# Side-chain preferences of a minibinder against a DUF4097 protein

The target is a DUF4097 family beta strand repeat-containing protein from Actinomycetes.

Target sequence: KLDETGSARLTLLAGDITVGRLGGPAEITTHKGDLRIAEAVTGTVALRTEQGDITVTAAHGVRASLDAGTGHGRIHNALKNADGAAGLTIHATTAQGDITARSL

Starting binder sequence: NNDSGGTFVITAEVPYIDKDDKDKKEKSITLTFIIPLDEPSYTYKEPIILPNGEKVPLSIEVELPPHN

Predicted structure:
């Protein structure tokens, strides 16, 4: 049985991308610019930039995991996770920039 | 009712240099895409045309499961 989530694939060569509410799996890429997810709910979310910051906010009550990597920058994992399996998996990668994950 | 799927909102803020700006300060334009979640798919593959004439490639592909 398939989940009722959809999928999204976004690619922008230059510029910042902001997604308001992300309710399913996604691949979001910019080459030069910031990536910002204001409310992620479920699924596997892959965020990539080369020069810029990545910010992801998990929706209220969502269990999330973060797999983040930066070549030059800081990673701030402020997710409010309870024990148990995550319904939201975040993969975030930047070459130069900071990565922040937090919970509402 | 529970059939409202909501929307998938994407905002792109794209920088450019205004040729008329003597200091060459960076400006930007903002584009917003509101994608309804009541259709099986959505595709947008057109470049963003900046006020200075430059084009920036953009690709958006969204696939939704059947709602019923």
């Amino acid at each position: 049985k398939l989940d009722e989530t959809g999928s999204a694939r976004l690619t922008l060569l230059a510029g910042d991308i902001t997604v308001g509410r992300l309710g399913g799996p996604a691949e979001i890429t910019t080459h030069k610019g910031d990536l910002r997810i204001a409310e992620a709910v479920t699924g596997t979310v892959a965020l990539r930039t080369e020069q810029g910051d990545i910010t992801v906010t998990a929706a209220h009550g969502v269990r999330a995991s973060l797999d983040a990597g930066t070549g030059h920058g800081r990673i701030h994992n402020a997710l409010k996770n309870a024990d148990g399996a995550a319904g939201l998996t975040i993969h975030a990668t930047t070459a130069q920039g900071d990565i922040t994950a937090r919970s509402l | 009712n529970n059939d409202s799927g909501g929307t998938f909102v994407i905002t792109a803020e794209v920088p450019y240099i205004d040729k008329d700006d003597k200091d060459k300060k960076e400006k930007s334009i903002t584009l917003t895409f509101i994608i309804p979640l009541d259709e099986p798919s959505y595709t947008y593959k057109e470049p963003i045309i900046l006020p200075n004439g430059e084009k920036v490639p953009l690709s958006i592909e969204v696939e939704l499961p059947p709602h019923n």

All structures and binding effects described here are computational predictions, and none rests on experimental measurement.

## 1. Mutant A12L

A12L enlarges an alanine in the binder's first strand that only grazes target L12 and D16. Put simply, the mutation is predicted to make the binder hold the target more tightly. The leucine rests against target L12 and I17, and probably helps by covering a hydrophobic patch that a methyl group can hardly reach. This mutant becomes the baseline.

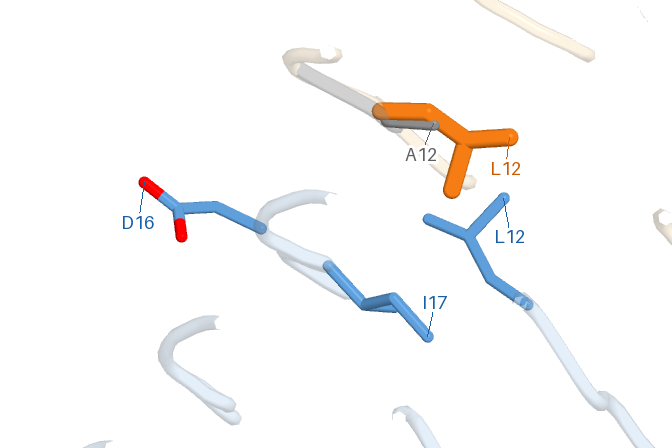
A12L beside target L12, D16 and I17, with the old side chain in gray, the new one in orange and target residues in blue. Here and below, any dashes link polar atoms that lie close in one sampled model; a bond that most other predictions lack is treated as absent in the text.

## 2. Mutant I60T/E61L

I60T and E61L alter neighbours in the binder's sixth strand. I60 lies against target L10, while E61 forms a backbone hydrogen bond and a salt bridge with target R9. The takeaway for this pair is that predicted binding deteriorates sharply, and the baseline stands.

The mutant cannot be placed reliably on the target. Threonine brings a hydroxyl to a hydrophobic contact and leucine cannot form the salt bridge, so either mutation could be responsible.

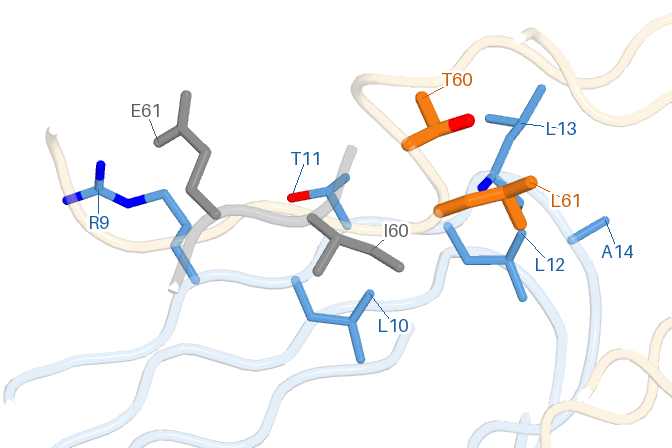
I60T and E61L, laid onto the earlier design's pose, beside target residues R9 through A14.

## 3. Mutant L58I

L58I exchanges one isomer for another in the sixth strand, where binder L58 sits against target L12. As a result, much of the predicted affinity is lost, and leucine is retained. No dependable model of the complex emerges, so contacts cannot explain the loss. Because size and hydrophobicity hardly change, shape is the likely cause: isoleucine branches closer to the backbone and may fit this space poorly.

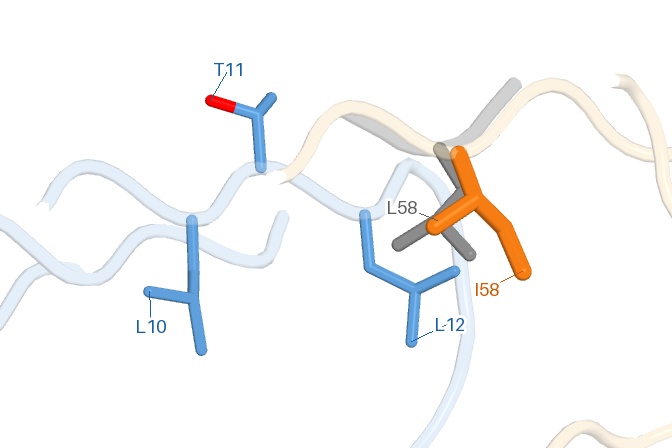
L58I with target L10, T11 and L12.

## 4. Mutant T11N

Binder T11, in the first strand, shares a backbone hydrogen bond with target T18, and T11N gives it a different polar side chain. Against this target, the mutant is predicted to be about as good a binder as the baseline, and it is not adopted. The hydrogen bond persists, as expected of one made by main-chain atoms. Contacts of binder L12 with target L12 and of binder P65 with target E4 disappear without evident cost.

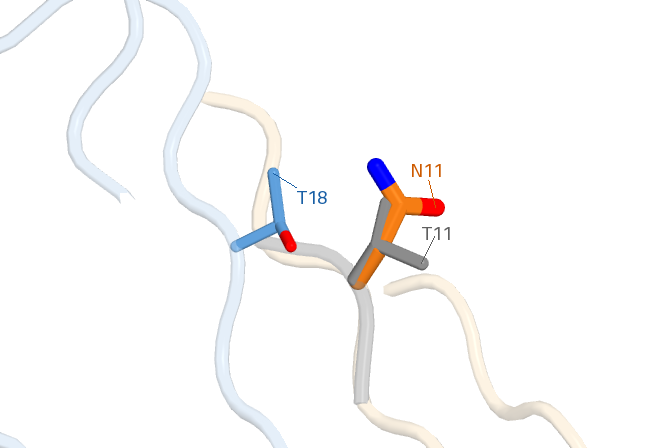
T11N with target T18.

## 5. Mutant V9R/L58M

V9R places a charge in the first strand, where binder V9 bonds through its backbone to target G20. L58M accompanies it, replacing the sixth-strand leucine that meets target L12. Together they appear to impair modelled binding, and neither is kept.

The arginine preserves the backbone bond, the methionine still meets target L12, and binder V62 gains contact with target A8, so the contacts leave the decline unexplained. The L58I result casts suspicion on methionine, but the two mutations are not tested separately.

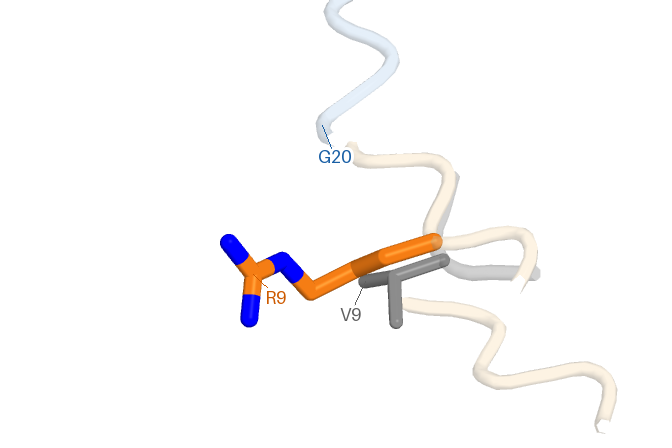
V9R with target G20.

## 6. Mutant T11I

T11I puts a hydrophobic side chain on the first-strand residue whose backbone pairs with target T18. In short, the binder is expected to stick much as before, and the baseline keeps threonine. Isoleucine makes the same backbone bond. Since polar and nonpolar replacements fare alike, this position probably contributes mainly through its main chain.

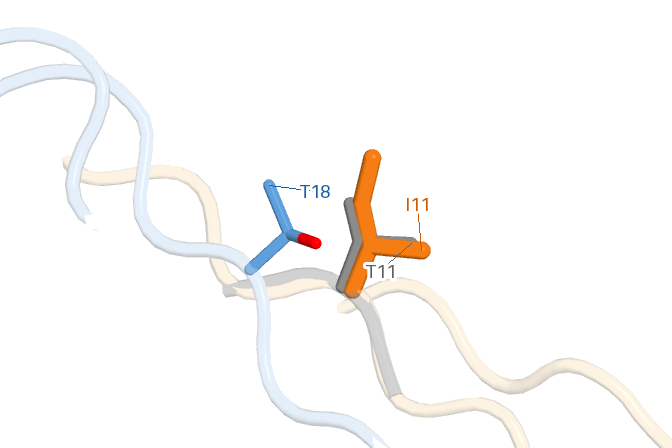
T11I with target T18.

## 7. Mutant L64N

L64N introduces a small polar residue into the binder's C-terminal loop, where L64 makes only glancing contact with target G6. The upshot is that predicted binding improves, and L64N joins the baseline. Asparagine touches target G6 just as lightly, so no new contact accounts for the gain. It may suit the loop's conformation better, or be more favourable than leucine at a site with little to bury it.

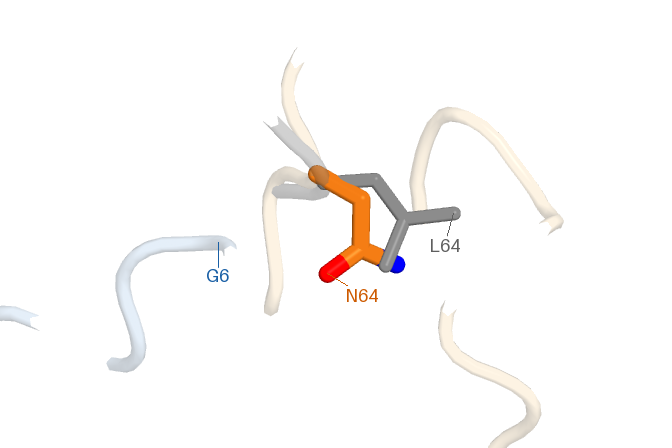
L64N with target G6.

## 8. Mutant N64I

N64I returns a hydrophobic residue to the same loop position, replacing the asparagine that brushes target G6. Computed affinity is lost as a result, so asparagine stays. Isoleucine skims target E4 and G6, and binder F8 gains contact with target T5. Added contacts therefore need not mean a better design. With both leucine and isoleucine ranking below asparagine, the loop seems to prefer its polarity or its backbone flexibility.

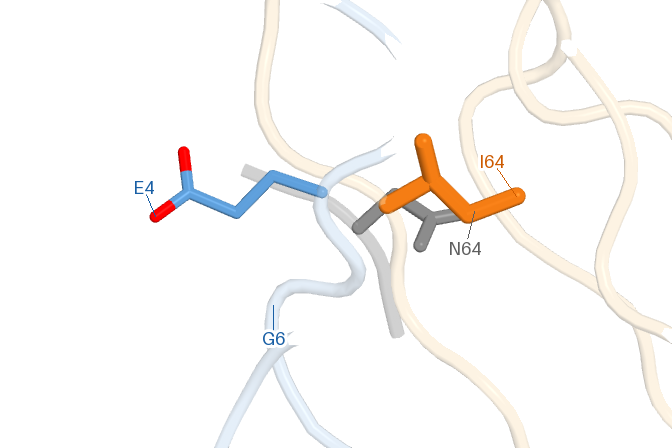
N64I with target E4 and G6.

## 9. Mutant L12I

L12I shifts the branch point of the binder's first-strand leucine, which lies against target L12 and I17. The mutant is modelled to bind about as well as the baseline, which remains in place. Isoleucine keeps the contact with target L12 but gives up that with target I17. The exchange that is so costly at binder position 58 is tolerated here, suggesting that position 12 needs hydrophobic bulk more than an exact shape.

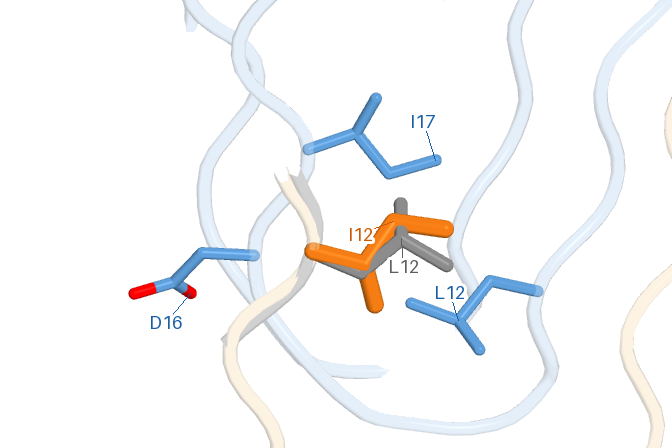
Binder mutation L12I with target L12, D16 and I17.

## 10. Mutant T11V/L12F

T11V and L12F change adjacent first-strand residues. Binder T11 pairs with the backbone of target T18, and binder L12 covers target L12 and I17. The combination appears to have no appreciable effect on predicted binding and is not carried forward. Valine maintains the backbone bond, and phenylalanine reaches both hydrophobic partners, so the patch seems roomy enough for an aromatic ring.

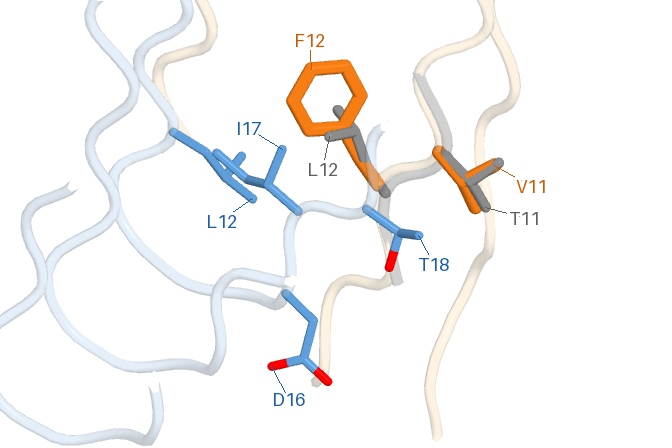
T11V and L12F with target L12, D16, I17 and T18.

## 11. Mutant V62L/P65I

V62L lengthens a sixth-strand side chain that contacts target A8, while P65I replaces a loop proline resting on target G6. Simply stated, the pair is predicted to tighten the binder's grip, and both mutations enter the baseline.

Leucine remains against target A8, whereas isoleucine makes only faint contact with target E4, T5 and G6. The longer leucine may fill more of the space over the small alanine, or removing proline may let the loop relax. Neither mutation is tested alone, so the gain belongs to the pair.

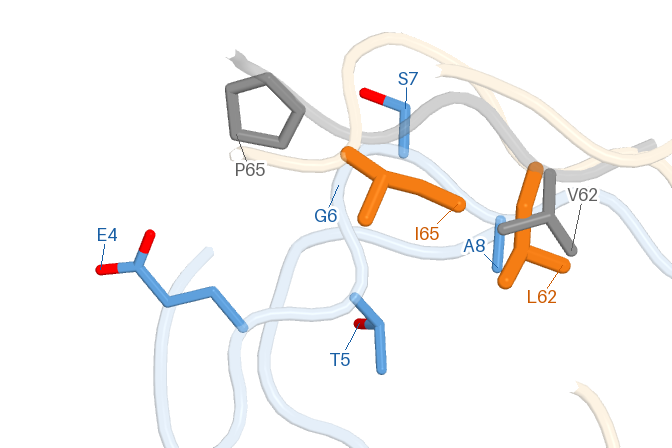
V62L and P65I with target residues E4 through A8.

## 12. Mutant P66D

P66D substitutes an acidic residue for the binder loop proline that leans on target E4. The conclusion here is that computed binding holds roughly steady, and proline is retained. Aspartate scarcely reaches target E4, while binder F8 picks up target R21 and binder V14 picks up target L12. Two neighbouring acids might repel each other, but near the chain end they can probably move apart into solvent.

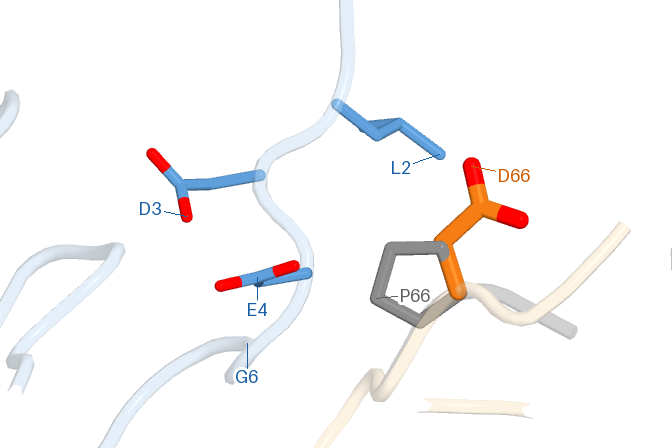
P66D with target L2, D3, E4 and G6.

## 13. Mutant I48E

I48E places a charge in the binder's fourth strand, where I48 has only marginal contact with target L12. As a consequence, predicted affinity falls steeply, and the mutation is discarded.

Glutamate makes no persistent contact with the target. Binder V56 loses its hold on target L13, although binder V14 gains contact with target L12. A plausible reading is that I48 supports the hydrophobic cluster behind the interface, where a carboxylate would be costly to bury.

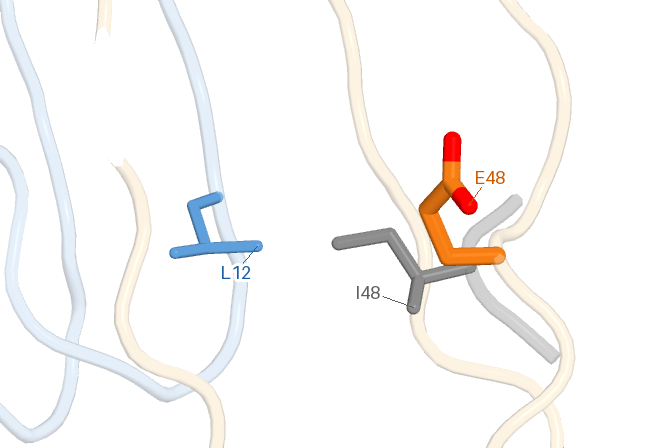
I48E with target L12.

## 14. Mutant P57W/S59H

P57W replaces a binder loop proline that both nestles against target L13 and hydrogen-bonds to its backbone. S59H enlarges a sixth-strand residue whose backbone pairs with target T11. The mutant is predicted to be a far worse binder than the baseline and is set aside.

Both backbone bonds survive, but tryptophan does not reproduce proline's close fit against target L13. Losing that fit, along with proline's rigidity, may explain the decline, though a contribution from histidine cannot be excluded.

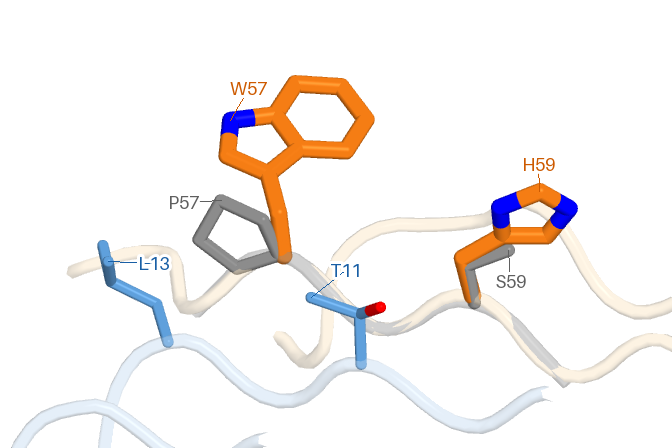
P57W and S59H with target T11 and L13.

## 15. Mutant L37Q

L37Q puts a polar amide in a binder loop where leucine sits against target T5. The mutation appears to impair modelled binding severely, and leucine stays. Glutamine loses the contact with target T5 and only brushes target R21. Leucine probably closes off this end of the interface with a nonpolar surface, a role that a side chain preferring water would fill poorly.

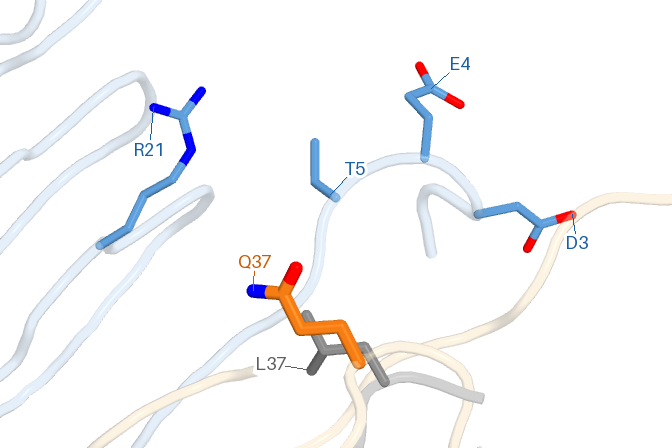
L37Q with target D3, E4, T5 and R21.

## 16. Mutant I10Y/N64Y

I10Y replaces the first-strand isoleucine lying against target L10, and N64Y replaces the loop asparagine that lightly touches target G6. The takeaway is that predicted binding deteriorates greatly, leaving the baseline unchanged.

The bound arrangement is too uncertain for contacts to be assigned. Tyrosine may be too large and polar for the hydrophobic site at binder position 10. However, larger residues also fare worse than asparagine at position 64, so both mutations may contribute.

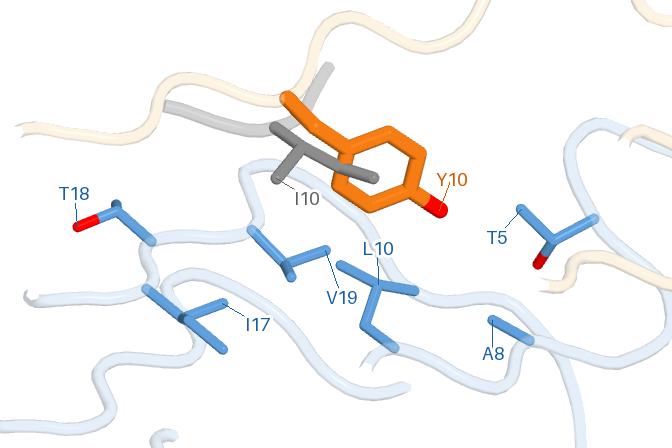
I10Y with target T5, A8, L10, I17, T18 and V19.

## 17. Mutant V9H/T11H

V9H and T11H place histidines at first-strand positions whose backbones bond to target G20 and T18, respectively. Predicted affinity is, on balance, neither gained nor lost, and the mutations are not adopted.

Both bonds remain, and binder V14 takes over from binder L12 in contacting target L12. Side chains alternate between the faces of a strand, so binder positions 9 and 11 probably point away from the hydrophobic surface engaged by positions 8, 10 and 12.

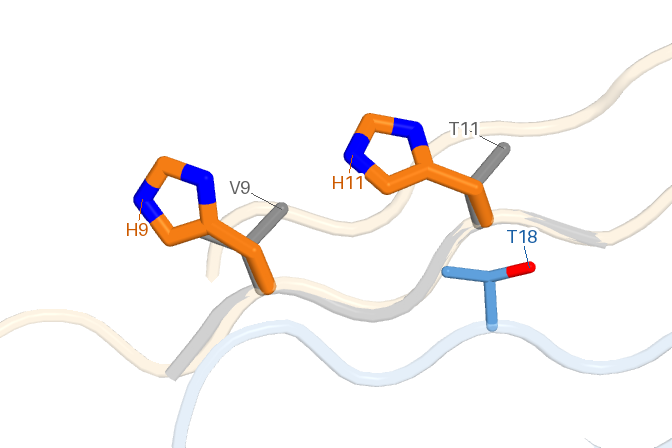
V9H and T11H with target T18.

## The final design and what the target favours

The best design is the baseline established by mutant 11, carrying A12L, V62L, L64N and P65I. It is predicted to bind far better than the starting design, and its interface is modelled with confidence.

Final binder sequence: NNDSGGTFVITLEVPYIDKDDKDKKEKSITLTFIIPLDEPSYTYKEPIILPNGEKVPLSIELENIPHN

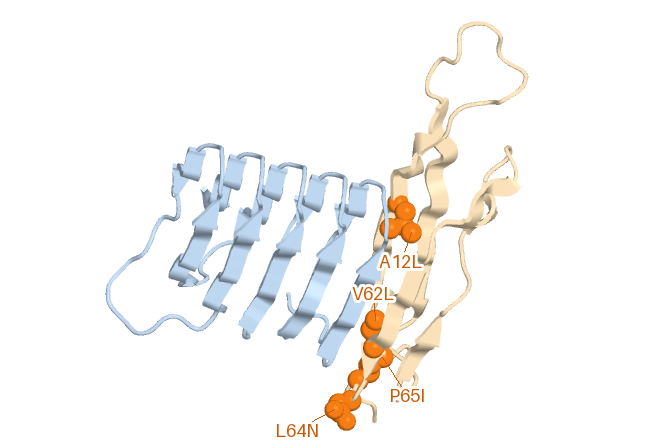
The whole final complex, with the target in pale blue, the binder in pale orange and side chains that differ from the start as orange spheres.

The predictions favour a binder that pairs backbone to backbone with two target strands. Binder V9, T11 and E13 bond to target G20, T18 and D16, while binder P57, S59, E61 and E63 bond to target L13, T11, R9 and S7. Position 11 accepts every replacement tried, and position 9 tolerates histidine in a double mutant. Binder E13 lies near the like charge of target D16, but the cost of this is untested.

Between these rows of bonds, the predictions favour hydrophobic side chains. Binder F8 covers target T5, A8, V19 and L22, and binder I10 and I60 meet target L10. Binder position 12 does better with more bulk than alanine, though its shape can vary, whereas position 58 does best with leucine. At the margins, the favoured binder residues are L37 against target T5, V56 and P57 against target L13, a supporting I48, asparagine at position 64, and L62 together with I65.

The predictions disfavour isoleucine at binder position 58, glutamate at 48, glutamine at 37 and bulky aliphatic residues at 64. They also disfavour I60T/E61L, V9R/L58M, P57W/S59H and I10Y/N64Y, each judged only as a pair.